Designing a minibinder for a RelE/ParE family toxin

The starting design is a helical minibinder of 80 residues that sits against a RelE/ParE family toxin from a type II toxin-antitoxin system of Bacteroidota.

Target sequence: MAFEIVWTKRAVKGYDNIINYLESNWSDREISRFVIETNRFFESLMLHPELLRKSVRHKNLHRGPINPLTILTYRIKPRKKQIELINIRGARQKPLP

Starting binder sequence: INEAELTPETREVLVQYMRAYHRLVAFSGGSSPAAAKAQAKLREKLRRLEKEAEGYLKEGGLGSKFKEYIREIQEDYESQ

Structure prediction before any mutation:
């Protein structure tokens, strides 16, 4: 049983902001690996929608790290078989190596 | 890719192409008005940049390298 990923406007903007940061600090190969690994996480999420913990502060939201650089917030919509990405933000803004 | 053979104009176009392609892959999958709109704009941008890059590379005698650059980007995503 596979859920569908649904992007909110806020999540699109948030993820775009992370990629902008990476473009200033990483090679294209490193960026492509980051994107691939993030998409693989979304695939795992589609198979296991409760992969990340429920938020203590917000009912019906799940929140946690995709990787050391990225925090995801999402909502599960079981009747529609959808995982709605609410927010994606960076954990850090400083340049890496 | 041997950047020493690239003019500044060609390098900039290829950088923009790679950046747009990263985002196209990042937003692939799933459905939503926001993702669909972003994807459509990115696909249009990629088409324009592809034609521009091919032109610059042919002017510099690097026409075959355009296809190599595109293949390298795609292979990074396909080989993982």
């Amino acid at each position: 049983m596979a859920f569908e990923i649904v992007w909110t406007k806020r999540a699109v903007k948030g993820y775009d902001n992370i990629i902008n940061y990476l473009e200033s600090n990483w090679s294209d190969r490193e960026i492509s690996r980051f994107v691939i690994e993030t998409n693989r996480f979304f695939e795992s999420l589609m198979l296991h929608p409760e992969l990340l913990r429920k938020s203590v502060r917000h009912k019906n939201l799940h929140r946690g790290p995709i990787n050391p650089l990225t925090i995801l917030t999402y909502r599960i919509k079981p009747r529609k078989k959808q995982i709605e990405l609410i927010n994606i933000r960076g954990a850090r803004q400083k340049p890496l190596p | 890719i041997n950047e020493a053979e690239l003019t500044p104009e060609t390098r900039e176009v290829l950088v923009q192409y790679m950046r747009a392609y990263h985002r196209l892959v990042a937003f692939s999958g799933g459905s939503s008005p926001a993702a669909a709109k972003a994807q459509a704009k990115l696909r249009e941008k990629l088409r324009r940049l592809e034609k521009e890059a091919e032109g610059y590379l042919k002017e510099g005698g690097l026409g075959s390298k355009f296809k190599e650059y595109i293949r390298e980007i795609q292979e990074d995503y396909e080989s993982q």

The binder's first helix lies across a helical face of the target, meeting acidic D16, E23 and D28 and hydrophobic V12, Y15, I19, I31 and V35. The loop after it follows the target's strand from E4 to W7. The second helix begins beside target W7 and K9, and the end of the third rests near target S32 and I36. All complexes described here are computed, so every contact and outcome is a prediction rather than a measurement.

Each candidate is made by editing the best binder so far, called the incumbent, and is compared with it.

1. What does F27M do to the first helix, where the binder's phenylalanine lies against target W7, V12 and Y15? By the model, this candidate is far less likely to bind. No reliable pose emerges, so its contacts are unknown. Methionine is hydrophobic too, but its flexible chain may fit this patch less well than a rigid ring.

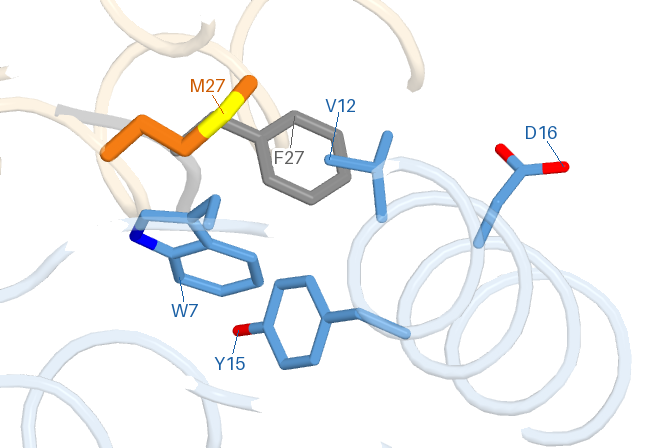
Close-up of F27M, with the old side chain in gray, the new one in orange and target W7, V12, Y15 and D16 in blue. These views use one predicted model apiece and draw its polar contacts as dashes; the text goes by what most predictions agree on, which may be fewer bonds.

2. Binder R19, also in the first helix, rests on target E23 and forms a salt bridge with it. How does R19F fare? The model finds it less likely to bind and cannot place it with confidence. Phenylalanine offers an acidic neighbor neither a charge nor a hydrogen bond, which probably accounts for the loss.

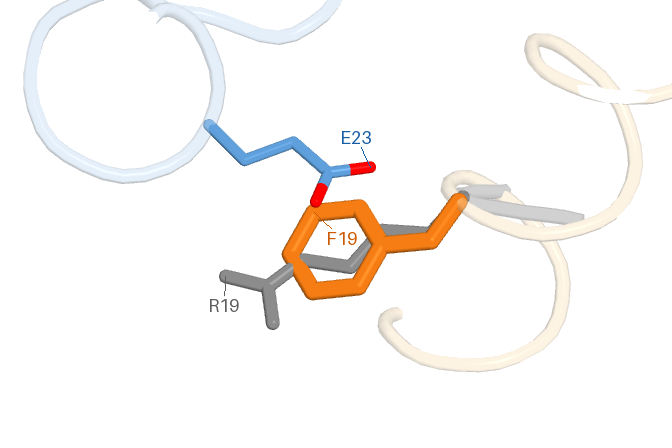
R19F beside target E23, with the candidate laid onto the incumbent's pose.

3. Binder R23 forms salt bridges with target D16 and E23, hydrogen bonds to N20 and lies against I19, while binder D76, in the third helix, only grazes target R29, S32 and I36. What follows from R23S+D76E? Binding becomes far less likely in the model, with no dependable pose. Serine is too short to replace arginine's network and is the likelier cause, although the edits are not separated.

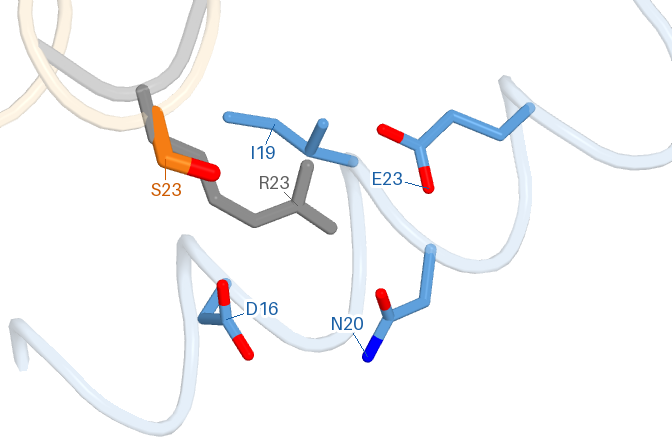
R23S with target D16, I19, N20 and E23, the candidate overlaid on the incumbent's pose.

4. What happens when G30Q adds a side chain in the binder's loop, where glycine just brushes target I5? The candidate is predicted to be less likely to bind, and its placement is uncertain. So faint a contact explains little. Glycine allows backbone angles that other residues resist, and the loop may need that freedom.

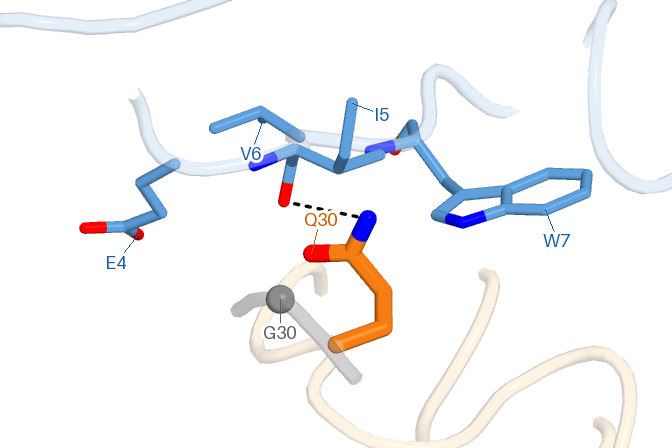
G30Q beside target E4, I5, V6 and W7.

5. Binder R19 and R23 both pair with target E23, and R23 also reaches target D16, I19 and N20. What is the effect of R19M+R23N? By the model, binding is far less likely, and no convincing complex forms. Removing both positive charges plausibly leaves the acidic patch without partners, though each edit's share is unknown.

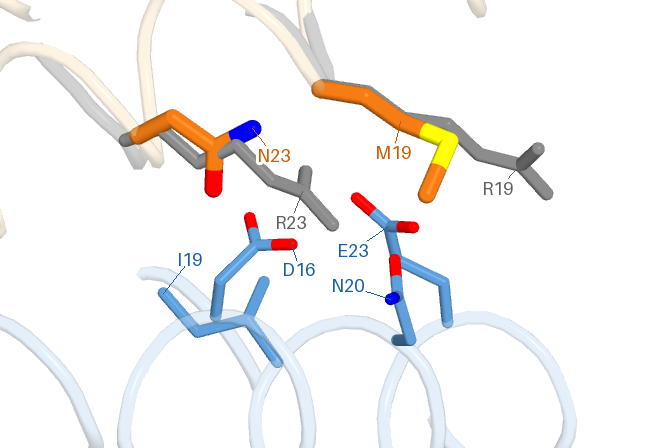
R19M+R23N laid onto the incumbent's pose, with target D16, I19, N20 and E23.

6. In the third helix, binder Y77 presses against target S32, V35 and I36. Where does Y77V lead? This candidate is far more likely to bind, by the model, and becomes the incumbent. Valine only skims target S32 and I36, but binder H22 gains a hydrogen bond to target S32, and binder Q80 moves from target I36 to S32 and R33. The smaller side chain may let its neighbors settle more comfortably, a reminder that a residue in contact is not necessarily helping.

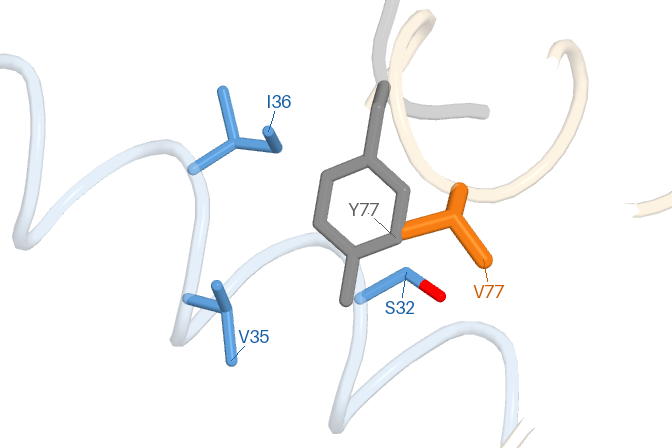
Y77V with target S32, V35 and I36.

7. Binder S31, in the loop, hydrogen bonds to target E4. What comes of S31L? The model rates it far less likely to bind and gives no trustworthy pose. Leucine lacks the hydroxyl for that bond, and its bulk may also disturb the loop's backbone pairing with target I5.

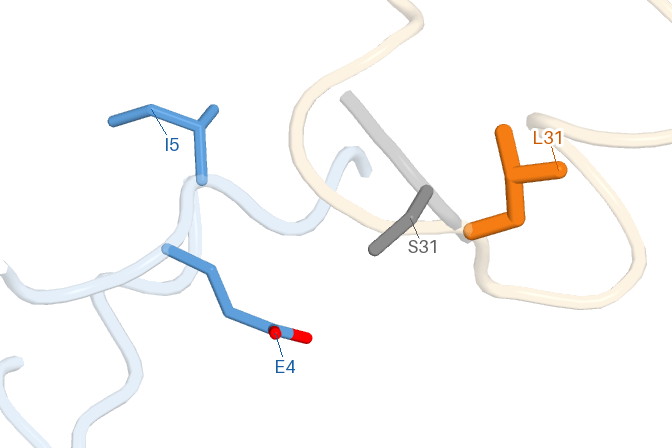
S31L next to target E4 and I5.

8. How does V77R change things, given the binder valine's light contact with target S32 and I36? Binding is far less likely, according to the model. The arginine forms a salt bridge with target E43, and the pose shifts. Binder E3 pairs with target R29 and binder V15 meets target D28, but binder M18 and H22 leave D28, H22 also leaves target I31, and binder E12 comes near D28's like charge. The new salt bridges apparently cannot repay the disturbance to the first helix.

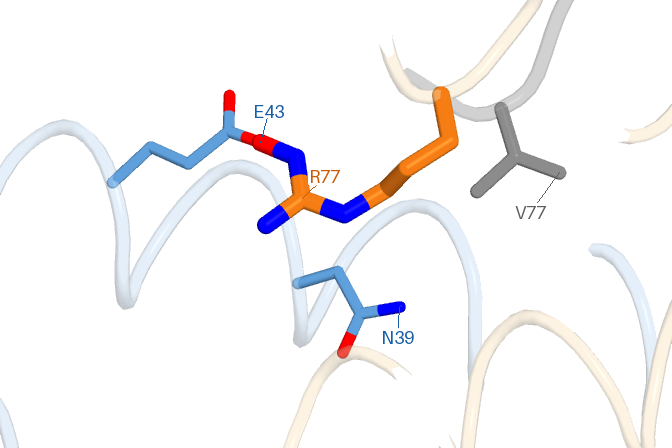
V77R with target N39 and E43, the incumbent laid onto the candidate's pose.

9. Binder H22, in the first helix, touches target D28, I31 and S32 and hydrogen bonds to that serine. What does H22I bring? The model judges it more likely to bind, so it takes over as incumbent. Isoleucine gives up the hydrogen bond and target D28, keeps I31 and S32, and adds V35. A branched hydrocarbon probably suits this largely nonpolar spot better than a polar ring.

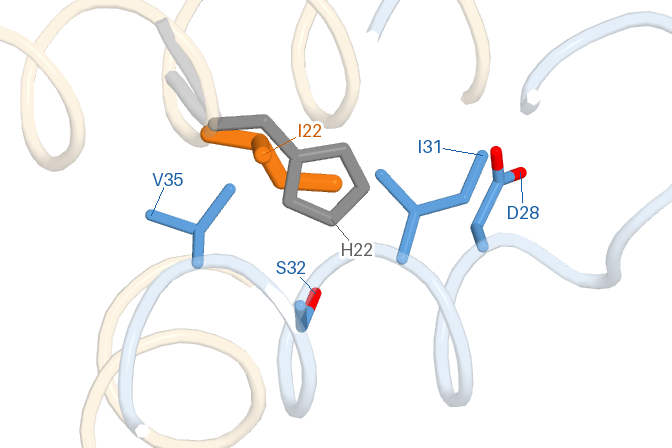
H22I among target D28, I31, S32 and V35.

10. What about F27S, at the binder ring that meets target W7, V12 and Y15? The prediction is that it is far less likely to bind, with no settled pose. Small, polar serine presumably leaves this hydrophobic patch uncovered.

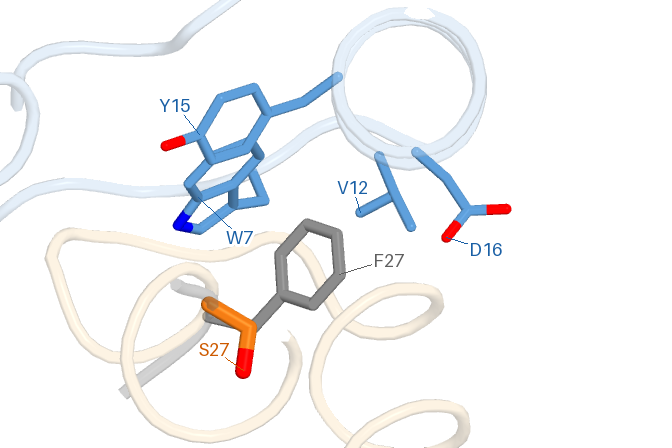
F27S overlaid on the incumbent's pose, with target W7, V12, Y15 and D16.

11. In the first helix, binder V15 barely reaches target D28, while binder M18 lies against it. How does V15K+M18R compare? It is more likely to bind, by the model, and both edits pass into the incumbent. Binder K15 and R18 touch D28 much as their predecessors do, and binder R19 gains a hydrogen bond to the backbone of target E23. Extra positive charge near an acidic surface may help, but neither edit can be credited alone.

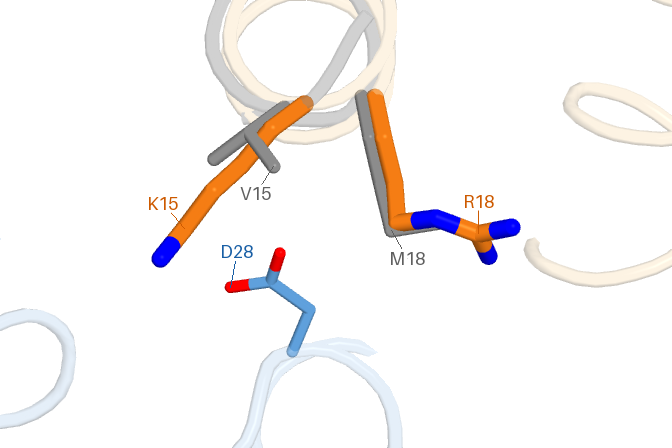
V15K+M18R beside target D28.

12. Binder I22 sits against target I31, S32 and V35, and binder S28, in the loop, lightly touches target N39. What does I22K+S28D do? The candidate comes out of the model far less likely to bind, and cannot be placed reliably. Burying lysine's charge against hydrophobic residues is a plausible cause, although the aspartate may contribute.

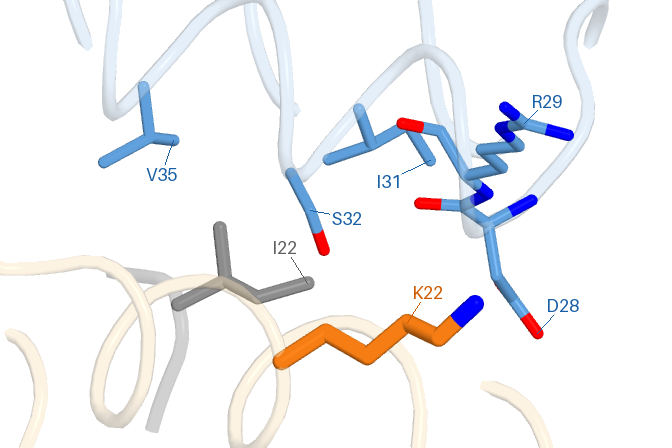
I22K with target D28, R29, I31, S32 and V35.

13. Binder R19 now leans on target E23, hydrogen bonds to its backbone and forms a salt bridge with target D28. What is the result of R19Y? By the model, it is less likely to bind. Tyrosine touches both acids and hydrogen bonds to D28, binder R18 takes up a salt bridge with D28, and binder I22 loses contact with target S32. As with phenylalanine, a neutral ring seems a poor substitute for arginine here.

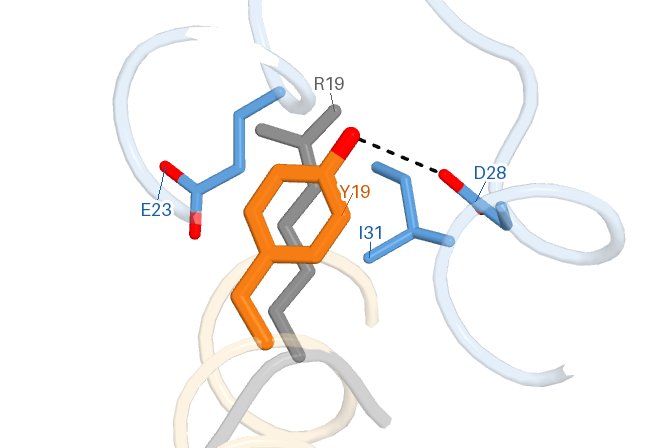
R19Y near target E23, D28 and I31.

14. What changes with R18K, where the binder's arginine rests on target D28? The model finds binding about as likely as before, and the incumbent stays. Lysine keeps both the contact and the charge, suggesting that arginine's particular shape is not needed.

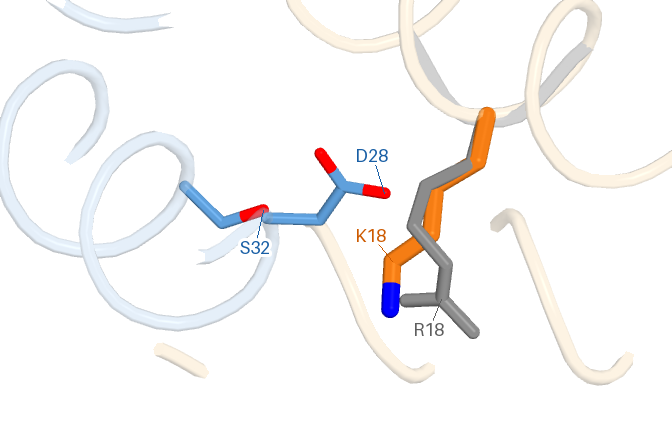
R18K with target D28 and S32.

15. Binder F27 still contacts target W7, V12 and Y15. How does F27I turn out? It is about equally likely to bind, by the model, and the incumbent keeps its phenylalanine. Isoleucine retains only target W7, so the contacts do not explain the tolerance. Perhaps a stiff, branched hydrophobic side chain serves where flexible methionine and polar serine do not.

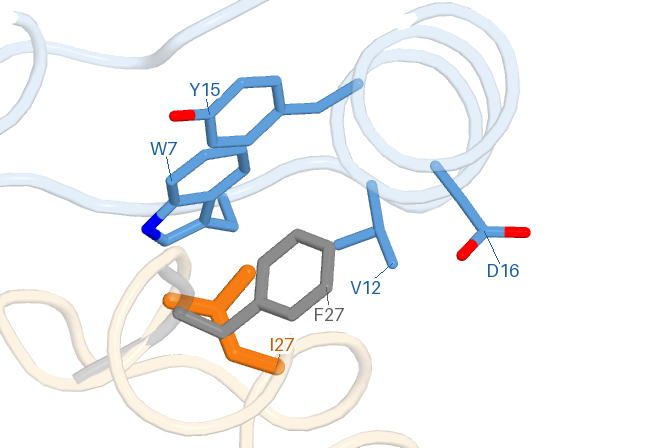
F27I with target W7, V12, Y15 and D16.

16. In the loop, the binder's own S32 hydrogen bonds to the backbone of target W7. What does S32E do there? The model makes this candidate less likely to bind. Glutamate lies against target V6 and W7 without that bond, and binder S31 loses its backbone pairing with target I5. A small hydroxyl side chain appears to keep the loop aligned with the strand.

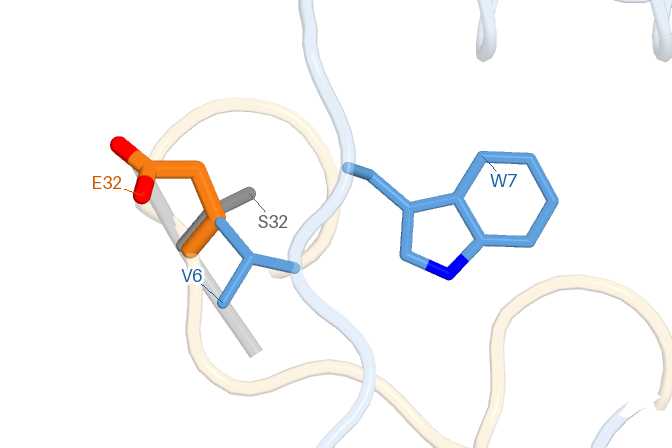
Binder edit S32E beside target V6 and W7.

17. Binder R18 touches target D28, and binder D76 now forms a salt bridge with target R29. What happens with R18V+D76Q? The modelled likelihood of binding is essentially unchanged, and the incumbent stands. Valine still meets target D28, as binder I22 now does, while glutamine has no lasting contact with the target. Neither charge seems essential, though the edits could offset each other.

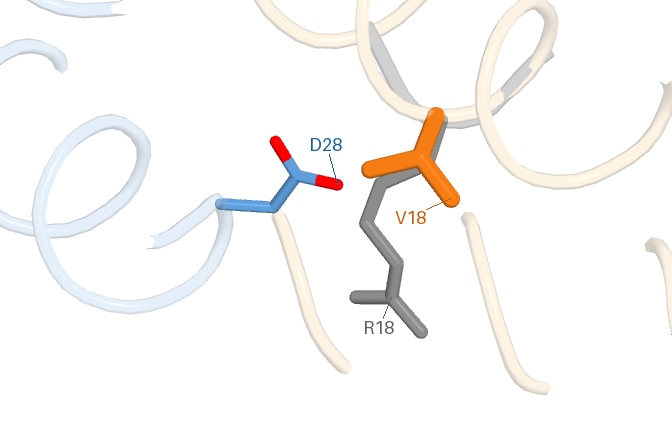
R18V next to target D28.

18. Binder R23 still pairs with target D16 and E23 and contacts I19 and N20, while binder S32 bonds to the backbone of target W7. How does R23S+S32F fare? By the model, it is far less likely to bind, and no credible pose results. The edits remove polar anchors from both helix and loop, and either loss could be responsible.

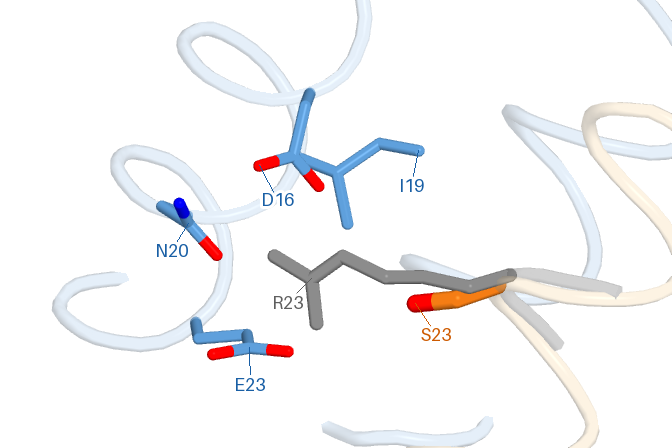
R23S on the incumbent's pose, with target D16, I19, N20 and E23.

The best design overall is candidate 11, which carries V15K+M18R+H22I+Y77V. By the model, it is far more likely to bind than the starting design, and its interface is predicted with confidence.

Final binder sequence: INEAELTPETREVLKQYRRAYIRLVAFSGGSSPAAAKAQAKLREKLRRLEKEAEGYLKEGGLGSKFKEYIREIQEDVESQ

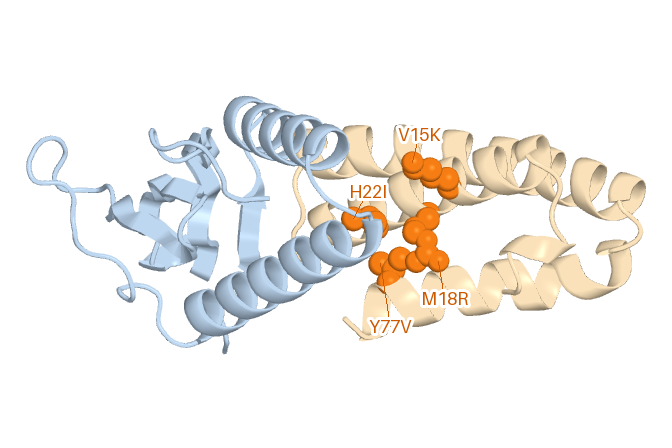
The whole final complex, with the target in pale blue, the binder in pale orange and the side chains changed by V15K+M18R+H22I+Y77V as orange spheres.

For this target, the predictions favor a first helix that is positively charged along one stretch and hydrophobic along the next. Binder R19 and R23 serve the target's acidic D16, E23 and D28. Every candidate that replaces either fares worse, although R23 is never edited alone. Binder K15 and R18 help as a pair, but position 18 appears tolerant. Binder position 22 favors isoleucine against target I31 and V35, with binder V25 and A26 also covering V35, and position 27 favors phenylalanine or isoleucine against target W7.

In the binder's loop, the predictions favor glycine at 30 and serines at 31 and 32, which hydrogen bond to the target's strand. At binder position 77, they favor compact valine near target S32. They argue against larger side chains at 30 to 32, aromatic rings at 19, methionine or serine at 27, tyrosine or arginine at 77, and probably a buried charge at 22.